# Antibody Fv substitutions against a Gracilibacillus membrane protein

The target was an integral membrane protein from Gracilibacillus, or possibly one domain of it.

Target sequence: MQINQFIKQNREDWERLETLITQLQKKKSYAVIEEFQHTYQKVARQLSYSQTYFPNDNVTNYLNEIVAKAHNVLYQSQQSSWKQAYHSFQLNL

Starting Fv, numbered sequentially along each chain: VH: EVQLVESGGGLVQPGGSLRLSCAASGFTFSNYAMHWVRQAPGKGLEWVASINTRSGSTSYADSVKGRFTISADTSKNTAYLQMNSLRAEDTAVYYCARDNGPLRPDGTNSLLSYMAYWGQGTLVTVSS VL: DIQMTQSPSSLSASVGDRVTITCRASQSITFLAAWYQQKPGKAPKLLIYSNDDLQSGVPSRFSGSRSGTDFTLTISSLQPEDFATYYCQQKRGGLYTFGQGTKVEIK

A model of the two together, with the target as the first chain:
């Protein structure tokens, strides 16, 4: 699959994942967490595809960044230490 | 026909405030993101602020963050830019622009975001 | 923030010339850009979106491309109405960045 077709087919998932990252940092609900996990897994598979077929393209660099950010948010949101993550954010401002 | 009409520009002293309006017509206002872009005399384009009219999400250039507030009133089909603590370097023509494509029903922002329709601009002069 | 650096800052060309303007993104995560044309005293006009897609009503002599972080606008045969200033634009994380502009003047 060519790079432009790959972008066209998958960019809406990337857009949604970015929005869900922001929503989880502001408000947690079971529905948002569930959609976030599903979308994260989908984009992670797309990153694996991009790493295989477009290893040096800017799209792959972009996908690495948003998947890493999503992973950190998901890991933090599944822990009882949400207050600890909030405190660390304030100290690093 | 898509139309954007800016108003509220004028002469203001440093430290003063001004509110710009962008009256929109010819499209469903709540389906499109709105932008403010400015251009100082003889200079290039500088993005100022954007608003997702469906989710209410906003973003600002570092140069105006904390001083400017973008808002939208979907009942009036109007975007606003509240400008506080104005400085001489804020002197510019201020354009409002509509984003290219409809926002997704879930309020998700698009990676394909460009400014397809522009108003004619309103001049803001910040001078002693 | 991602910066977009245009080159050249200005150029002189004759009607019929092929003109190429380049915009380089400061980070290797930028993969989409748009191009605008602006004439004196007028609002900018969208020409190209998604790197190479022509906006409705834009002549086919305009084209765009991307190679890595380099985005290119090409005018295949310059016309009198094409003398203007051109801007590239990108978006990341809700932030938008314009290039500094390229003025195309008559030789």

All structures and binding effects here were computed rather than measured, and they may be mistaken.

## Candidate 1

The form with heavy T108D and light S28Q was predicted to bind worse than the starting design, the best design so far. Heavy Thr108 had rested against target Glu15 and hydrogen-bonded to Arg16, whereas the aspartate only grazed Glu15 and Thr19, perhaps repelled by the glutamate. Light Gln28 kept the backbone hydrogen bond to target Asn61 but lost the one made by the serine side chain. Neither substitution was kept.

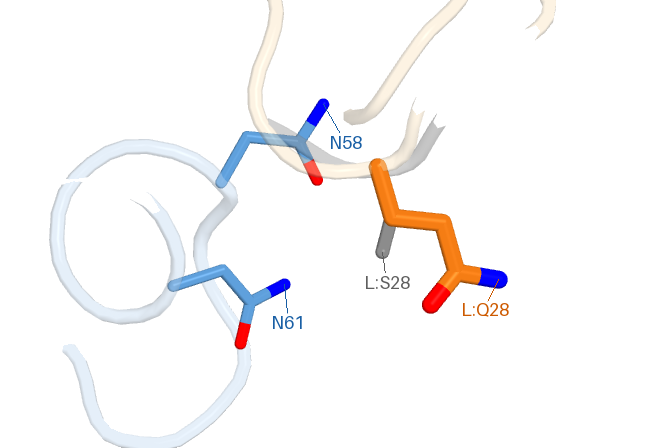
Light S28Q near target Asn58 and Asn61, with the old side chain gray, the new one orange and target residues blue. Here and below, any dashes link polar atoms that lie close in one sampled model; some don't hold up in repeat predictions, and the text doesn't count them.

## Candidate 2

The model suggested that heavy R104W with light F31I severely hindered recognition of the target. Heavy Arg104 had formed a salt bridge with target Glu15 and a hydrogen bond to the Glu12 backbone. Light Phe31 had nestled among target Ile7, Trp14, Val59 and Tyr62. The candidate could not be placed reliably, so its contacts are unknown, but losing a charge pair and an aromatic anchor together was plausibly too much.

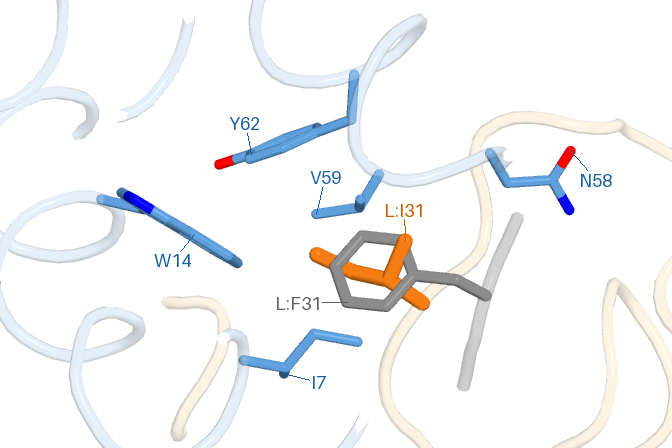
Light F31I with target Ile7, Trp14, Asn58, Val59 and Tyr62.

## Candidate 3

Following light I29K and F31M, the modelled complex showed greatly impaired binding. Light Ile29 had lain against target Asn61 and Tyr62, but the lysine found no lasting partner. The Fv adopted another pose altogether, with light Met31 against target Thr22 and Lys26. Two long, flexible side chains, one of them charged, apparently could not hold CDR-L1 on its hydrophobic patch.

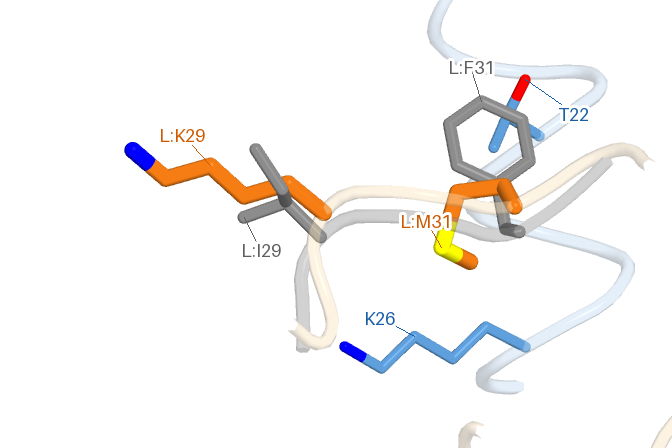
Light F31M and I29K with target Thr22 and Lys26, the old binder superposed on the new pose.

## Candidate 4

With light I29D and F31L, predicted binding suffered badly. No trustworthy pose emerged to replace the contacts of light Ile29 and Phe31. An aspartate is costly to bury against target Tyr62, and leucine offers less surface than a phenyl ring, so both may have contributed.

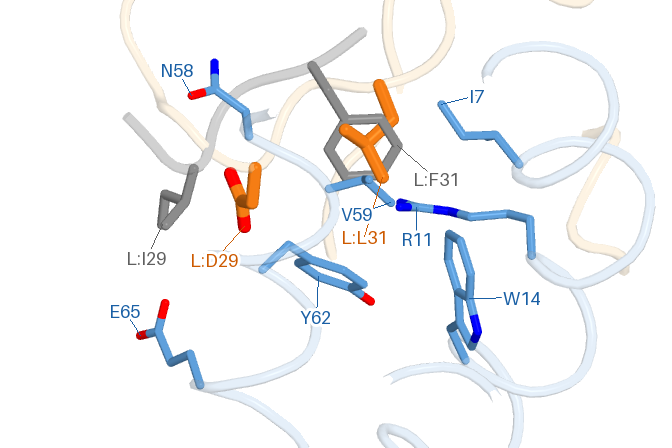
Light F31L and I29D with target residues including Ile7, Trp14, Val59, Tyr62 and Glu65.

## Candidate 5

With heavy R104I and light F31Y, computed binding came out far weaker than for the best design so far. Again the placement was too uncertain to read. Isoleucine could not replace the salt bridge from heavy Arg104 to target Glu15. Tyrosine kept the ring at light 31, though its hydroxyl may have been unwelcome among hydrophobic neighbours. The two effects could not be separated.

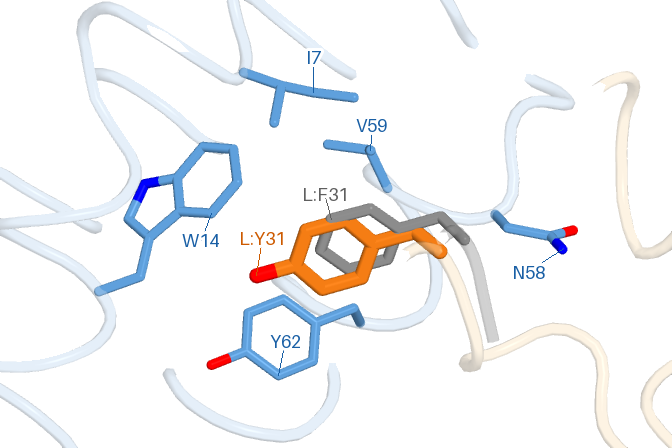
Light F31Y with target Ile7, Trp14, Asn58, Val59 and Tyr62.

## Candidate 6

For heavy L111N and light R92N, the model expected binding to hold. Heavy Leu111 had leaned on target Trp14, Glu15 and Tyr62; in a shifted pose, the asparagine lay against Arg11 and Glu12. Light 92 exchanged its salt bridge with target Glu65 for a hydrogen bond to Arg11, and heavy Arg104 gained a salt bridge with target Glu12. Gains and losses seemed to cancel, and the starting design remained the best so far.

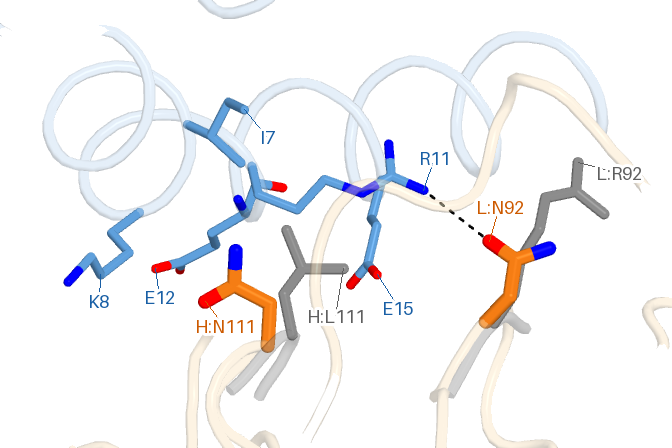
Heavy L111N and light R92N with target Ile7, Lys8, Arg11, Glu12 and Glu15, the old binder superposed on the new pose.

## Candidate 7

The form with heavy L112N and light F31L was predicted to perform worse than the best design so far. Heavy 112 went from packing against target Arg11 to hydrogen-bonding with it. Light Leu31 still reached target Trp14, Val59 and Tyr62, but no longer Ile7, and several CDR-H3 contacts loosened. Since F31L was compatible with a defined pose here, I29D probably contributed to the larger loss in candidate 4.

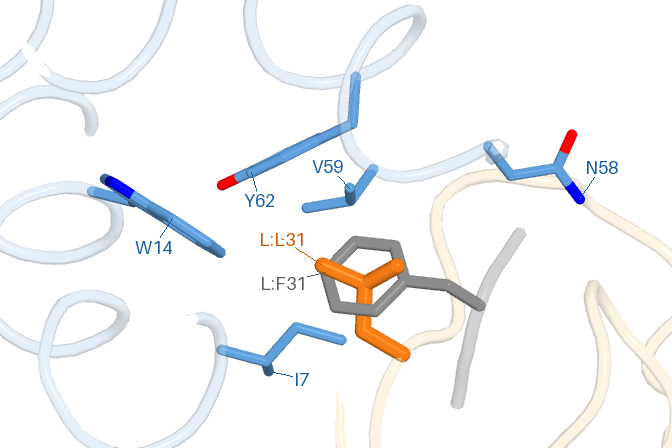
Light F31L with target Ile7, Trp14, Asn58, Val59 and Tyr62.

## Candidate 8

The model suggested that heavy L112Y with light D52I hindered recognition. Heavy Tyr112 left target Arg11 to lie against Lys8 and hydrogen-bond to its backbone. Light Ile52 settled against target Asn4, which the aspartate had only brushed. Meanwhile heavy Arg104 lost its bonds to target Glu12 and Glu15, which may have outweighed the new packing.

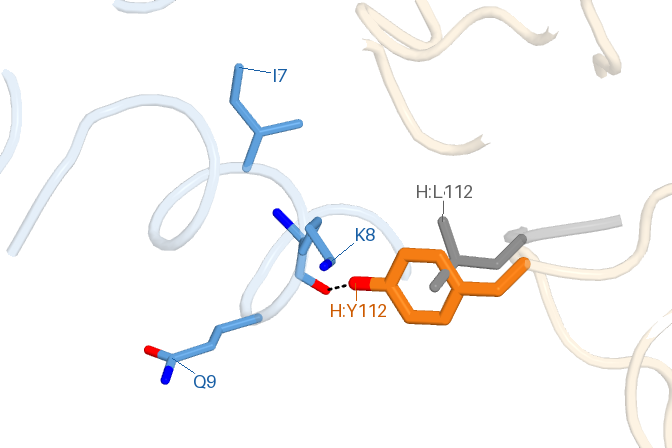
Heavy L112Y with target Ile7, Lys8 and Gln9, the old binder superposed on the new pose.

## Candidate 9

Following heavy S110Y and L111S, the modelled complex showed essentially unchanged binding. Heavy Ser110 had hydrogen-bonded to target Glu15, while the tyrosine merely skimmed Glu12. As in candidate 6, the pose shifted, a polar residue at heavy 111 moved against target Arg11 and Glu12, and heavy Arg104 paired with target Glu12. The leucine thus seemed dispensable, given a second, comparable way to sit. Neither substitution was carried forward.

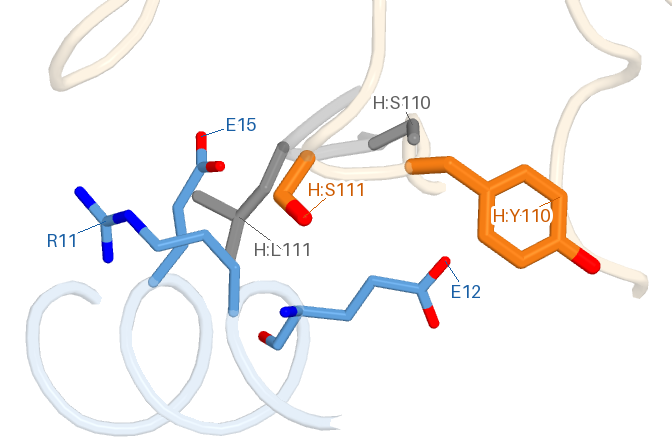
Heavy L111S and S110Y with target Arg11, Glu12 and Glu15, the old binder superposed on the new pose.

## Candidate 10

With heavy L111E and light R92H, predicted binding improved. The pose shifted, and heavy Glu111 lay along target Arg11, Glu12 and Glu15, its backbone hydrogen-bonding to Glu12. Light His92 gave up the salt bridge to target Glu65 for hydrogen bonds to Arg11 and Glu18. Heavy Arg104 switched its salt bridge from target Glu15 to Glu12, and heavy Leu112 met target Lys8.

Histidine can both donate and accept hydrogen bonds, which may suit this mixed-charge surface. The new glutamate sat close to the like charge of target Glu15, so the contacts only partly explained the gain. Both substitutions were kept, making this the best design so far.

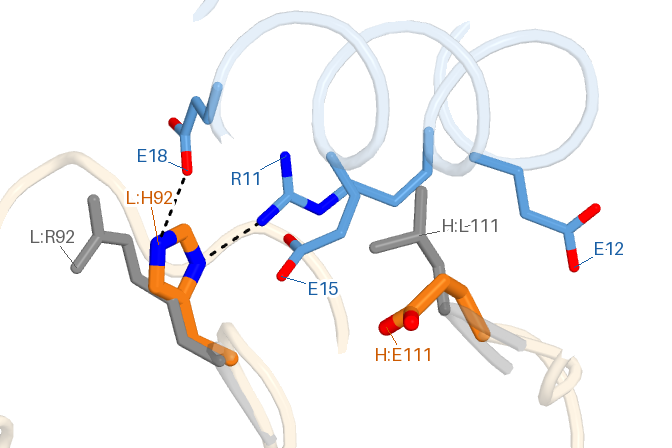
Heavy L111E and light R92H with target Arg11, Glu12, Glu15 and Glu18, the old binder superposed on the new pose.

## Candidate 11

With heavy D106G and light G93Q, computed binding came out stronger than for candidate 10. Heavy 106 had no persistent target contact before or after. Light Gly93 had offered only a backbone hydrogen bond to target Glu15. The glutamine kept it, lay against Glu15, and added hydrogen bonds to that residue's backbone and to Glu18 and Thr19. Light Ser28, Ile29 and Ser50 also gained hydrogen bonds, to target Asn58, Arg11 and Asn4 respectively.

A neutral amide suits such an acidic stretch of helix, so G93Q was the likelier cause, although it was never tested alone. Both substitutions joined the best design so far.

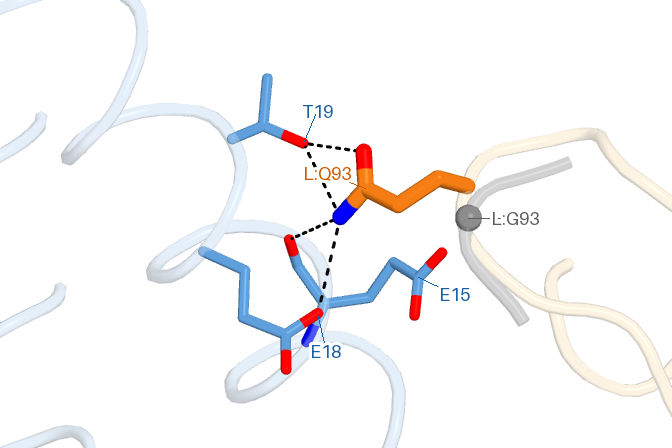
Light G93Q with target Glu15, Glu18 and Thr19.

## Candidate 12

For light T30V and D52L, the model expected binding to fall sharply from that of candidate 11. In the pose now established, light Asp52 had a hydrogen bond to target Asn4 and a salt bridge with Lys8; leucine could only rest against Asn4. Light 30 lost its backbone hydrogen bond to target Arg11 and only grazed Asn58 as the Fv shifted. Removing polar groups from this polar surface probably let it slip.

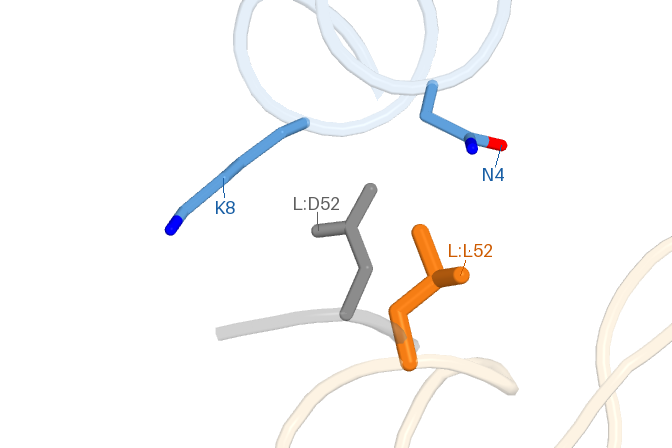
Light D52L with target Asn4 and Lys8.

## Candidate 13

The form with light F31E and D53V was predicted to perform far worse than the best design so far. Light Phe31 had been seated against target Ile7, Asn58, Val59 and Tyr62, and light Asp53 had formed a salt bridge with target Lys8. No dependable pose was found. Chemically, the pair put a charge at a largely hydrophobic site and removed one from an ionic site, and either could have been damaging.

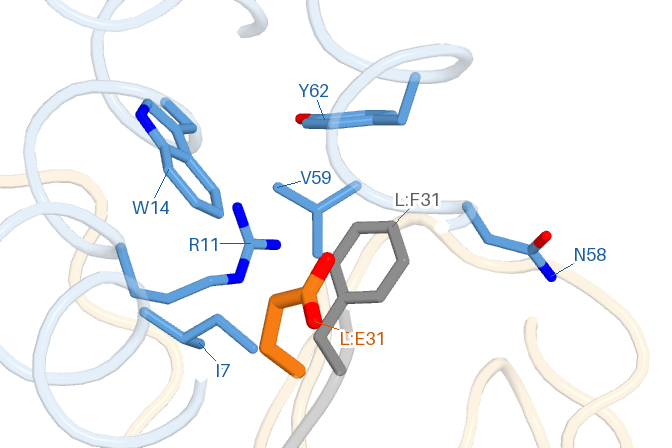
Light F31E with target Ile7, Arg11, Trp14, Asn58, Val59 and Tyr62, the variant superposed on the earlier pose.

## Candidate 14

The model suggested that light D53N with G94Y hindered recognition. Light Asn53 still reached target Lys8, but through a hydrogen bond instead of a salt bridge. Light Gly94 had been at the fringe of target Glu15, and the tyrosine made no stable contact. Asparagine nearly matches aspartate in shape, so the lost charge was a plausible cause, though the added bulk at light 94 may also have mattered.

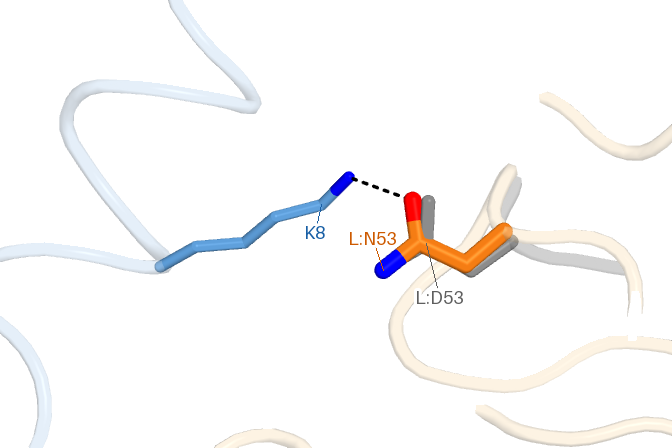
Light D53N with target Lys8.

## Candidate 15

Following heavy E111H and light T30Q, the modelled complex showed impaired binding. Heavy His111 stayed against target Glu12 but lost the backbone hydrogen bond to it and the contact with Glu15. Light 30 bonded to target Arg11 through its side chain instead of its backbone, and light Gln93 lost part of its hold on target Glu15. Any relief of charge repulsion at heavy 111 apparently failed to offset these losses.

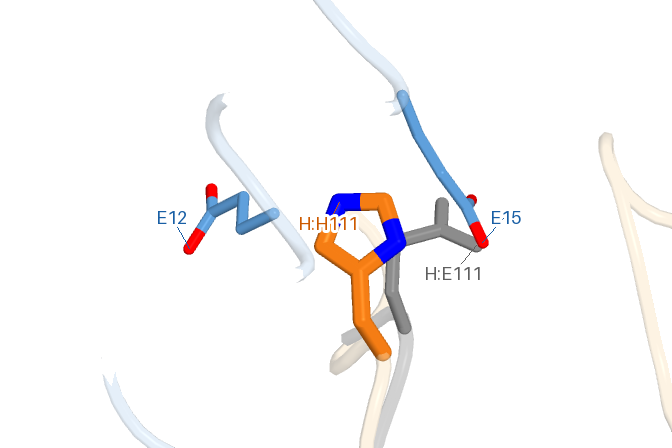
Heavy E111H with target Glu12 and Glu15.

## Candidate 16

With heavy S110Q and light D53F, predicted binding suffered severely. Heavy Ser110 had hydrogen-bonded to target Glu12, and light Asp53 had paired with target Lys8. Neither replacement kept a consistent contact, and the Fv took up a different pose. Larger side chains that broke polar links from both chains probably left the earlier arrangement untenable.

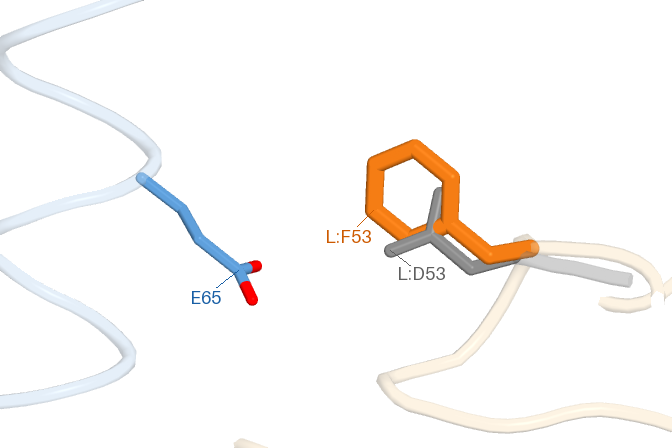
Light D53F with target Glu65, the old binder superposed on the new pose.

## The final design

Candidate 11 was the best overall, carrying heavy D106G and L111E with light R92H and G93Q. It was predicted to bind far better than the starting design, with a confidently modelled interface.

Final sequence: VH: EVQLVESGGGLVQPGGSLRLSCAASGFTFSNYAMHWVRQAPGKGLEWVASINTRSGSTSYADSVKGRFTISADTSKNTAYLQMNSLRAEDTAVYYCARDNGPLRPGGTNSELSYMAYWGQGTLVTVSS VL: DIQMTQSPSSLSASVGDRVTITCRASQSITFLAAWYQQKPGKAPKLLIYSNDDLQSGVPSRFSGSRSGTDFTLTISSLQPEDFATYYCQQKHQGLYTFGQGTKVEIK

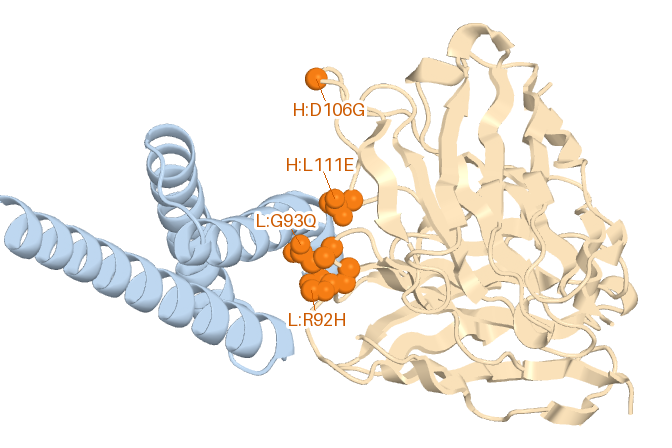
The whole final complex, with the target pale blue, the binder pale orange and the side chains that differ from the start as orange spheres.

## What this target wants

Substitutions always came in pairs, so preferences at single positions are inferences. The predictions favored a hydrophobic anchor in CDR-L1, with light Phe31 against target Ile7, Val59 and Tyr62, flanked by light Ile29 and Leu32. Every candidate that replaced the phenylalanine was predicted to bind worse, even with tyrosine.

Around that anchor, they favored matched charges: light Asp52 and Asp53 at target Lys8, heavy Arg104 at target Glu12, and framework light Arg66 at target Asp57. Target Glu15, Glu18 and Thr19 were best served by hydrogen-bonding side chains, light His92 and Gln93. In CDR-H3, the preferred arrangement put a small hydroxyl at heavy 110 and glutamate at heavy 111 beside target Glu12, with leucine at heavy 112 against target Lys8.

The predictions argued against charges at light 29 or 31, hydrophobic replacements for heavy Arg104, and neutralizing either CDR-L2 aspartate. Extra bulk at heavy 112 or light 94 brought no predicted benefit.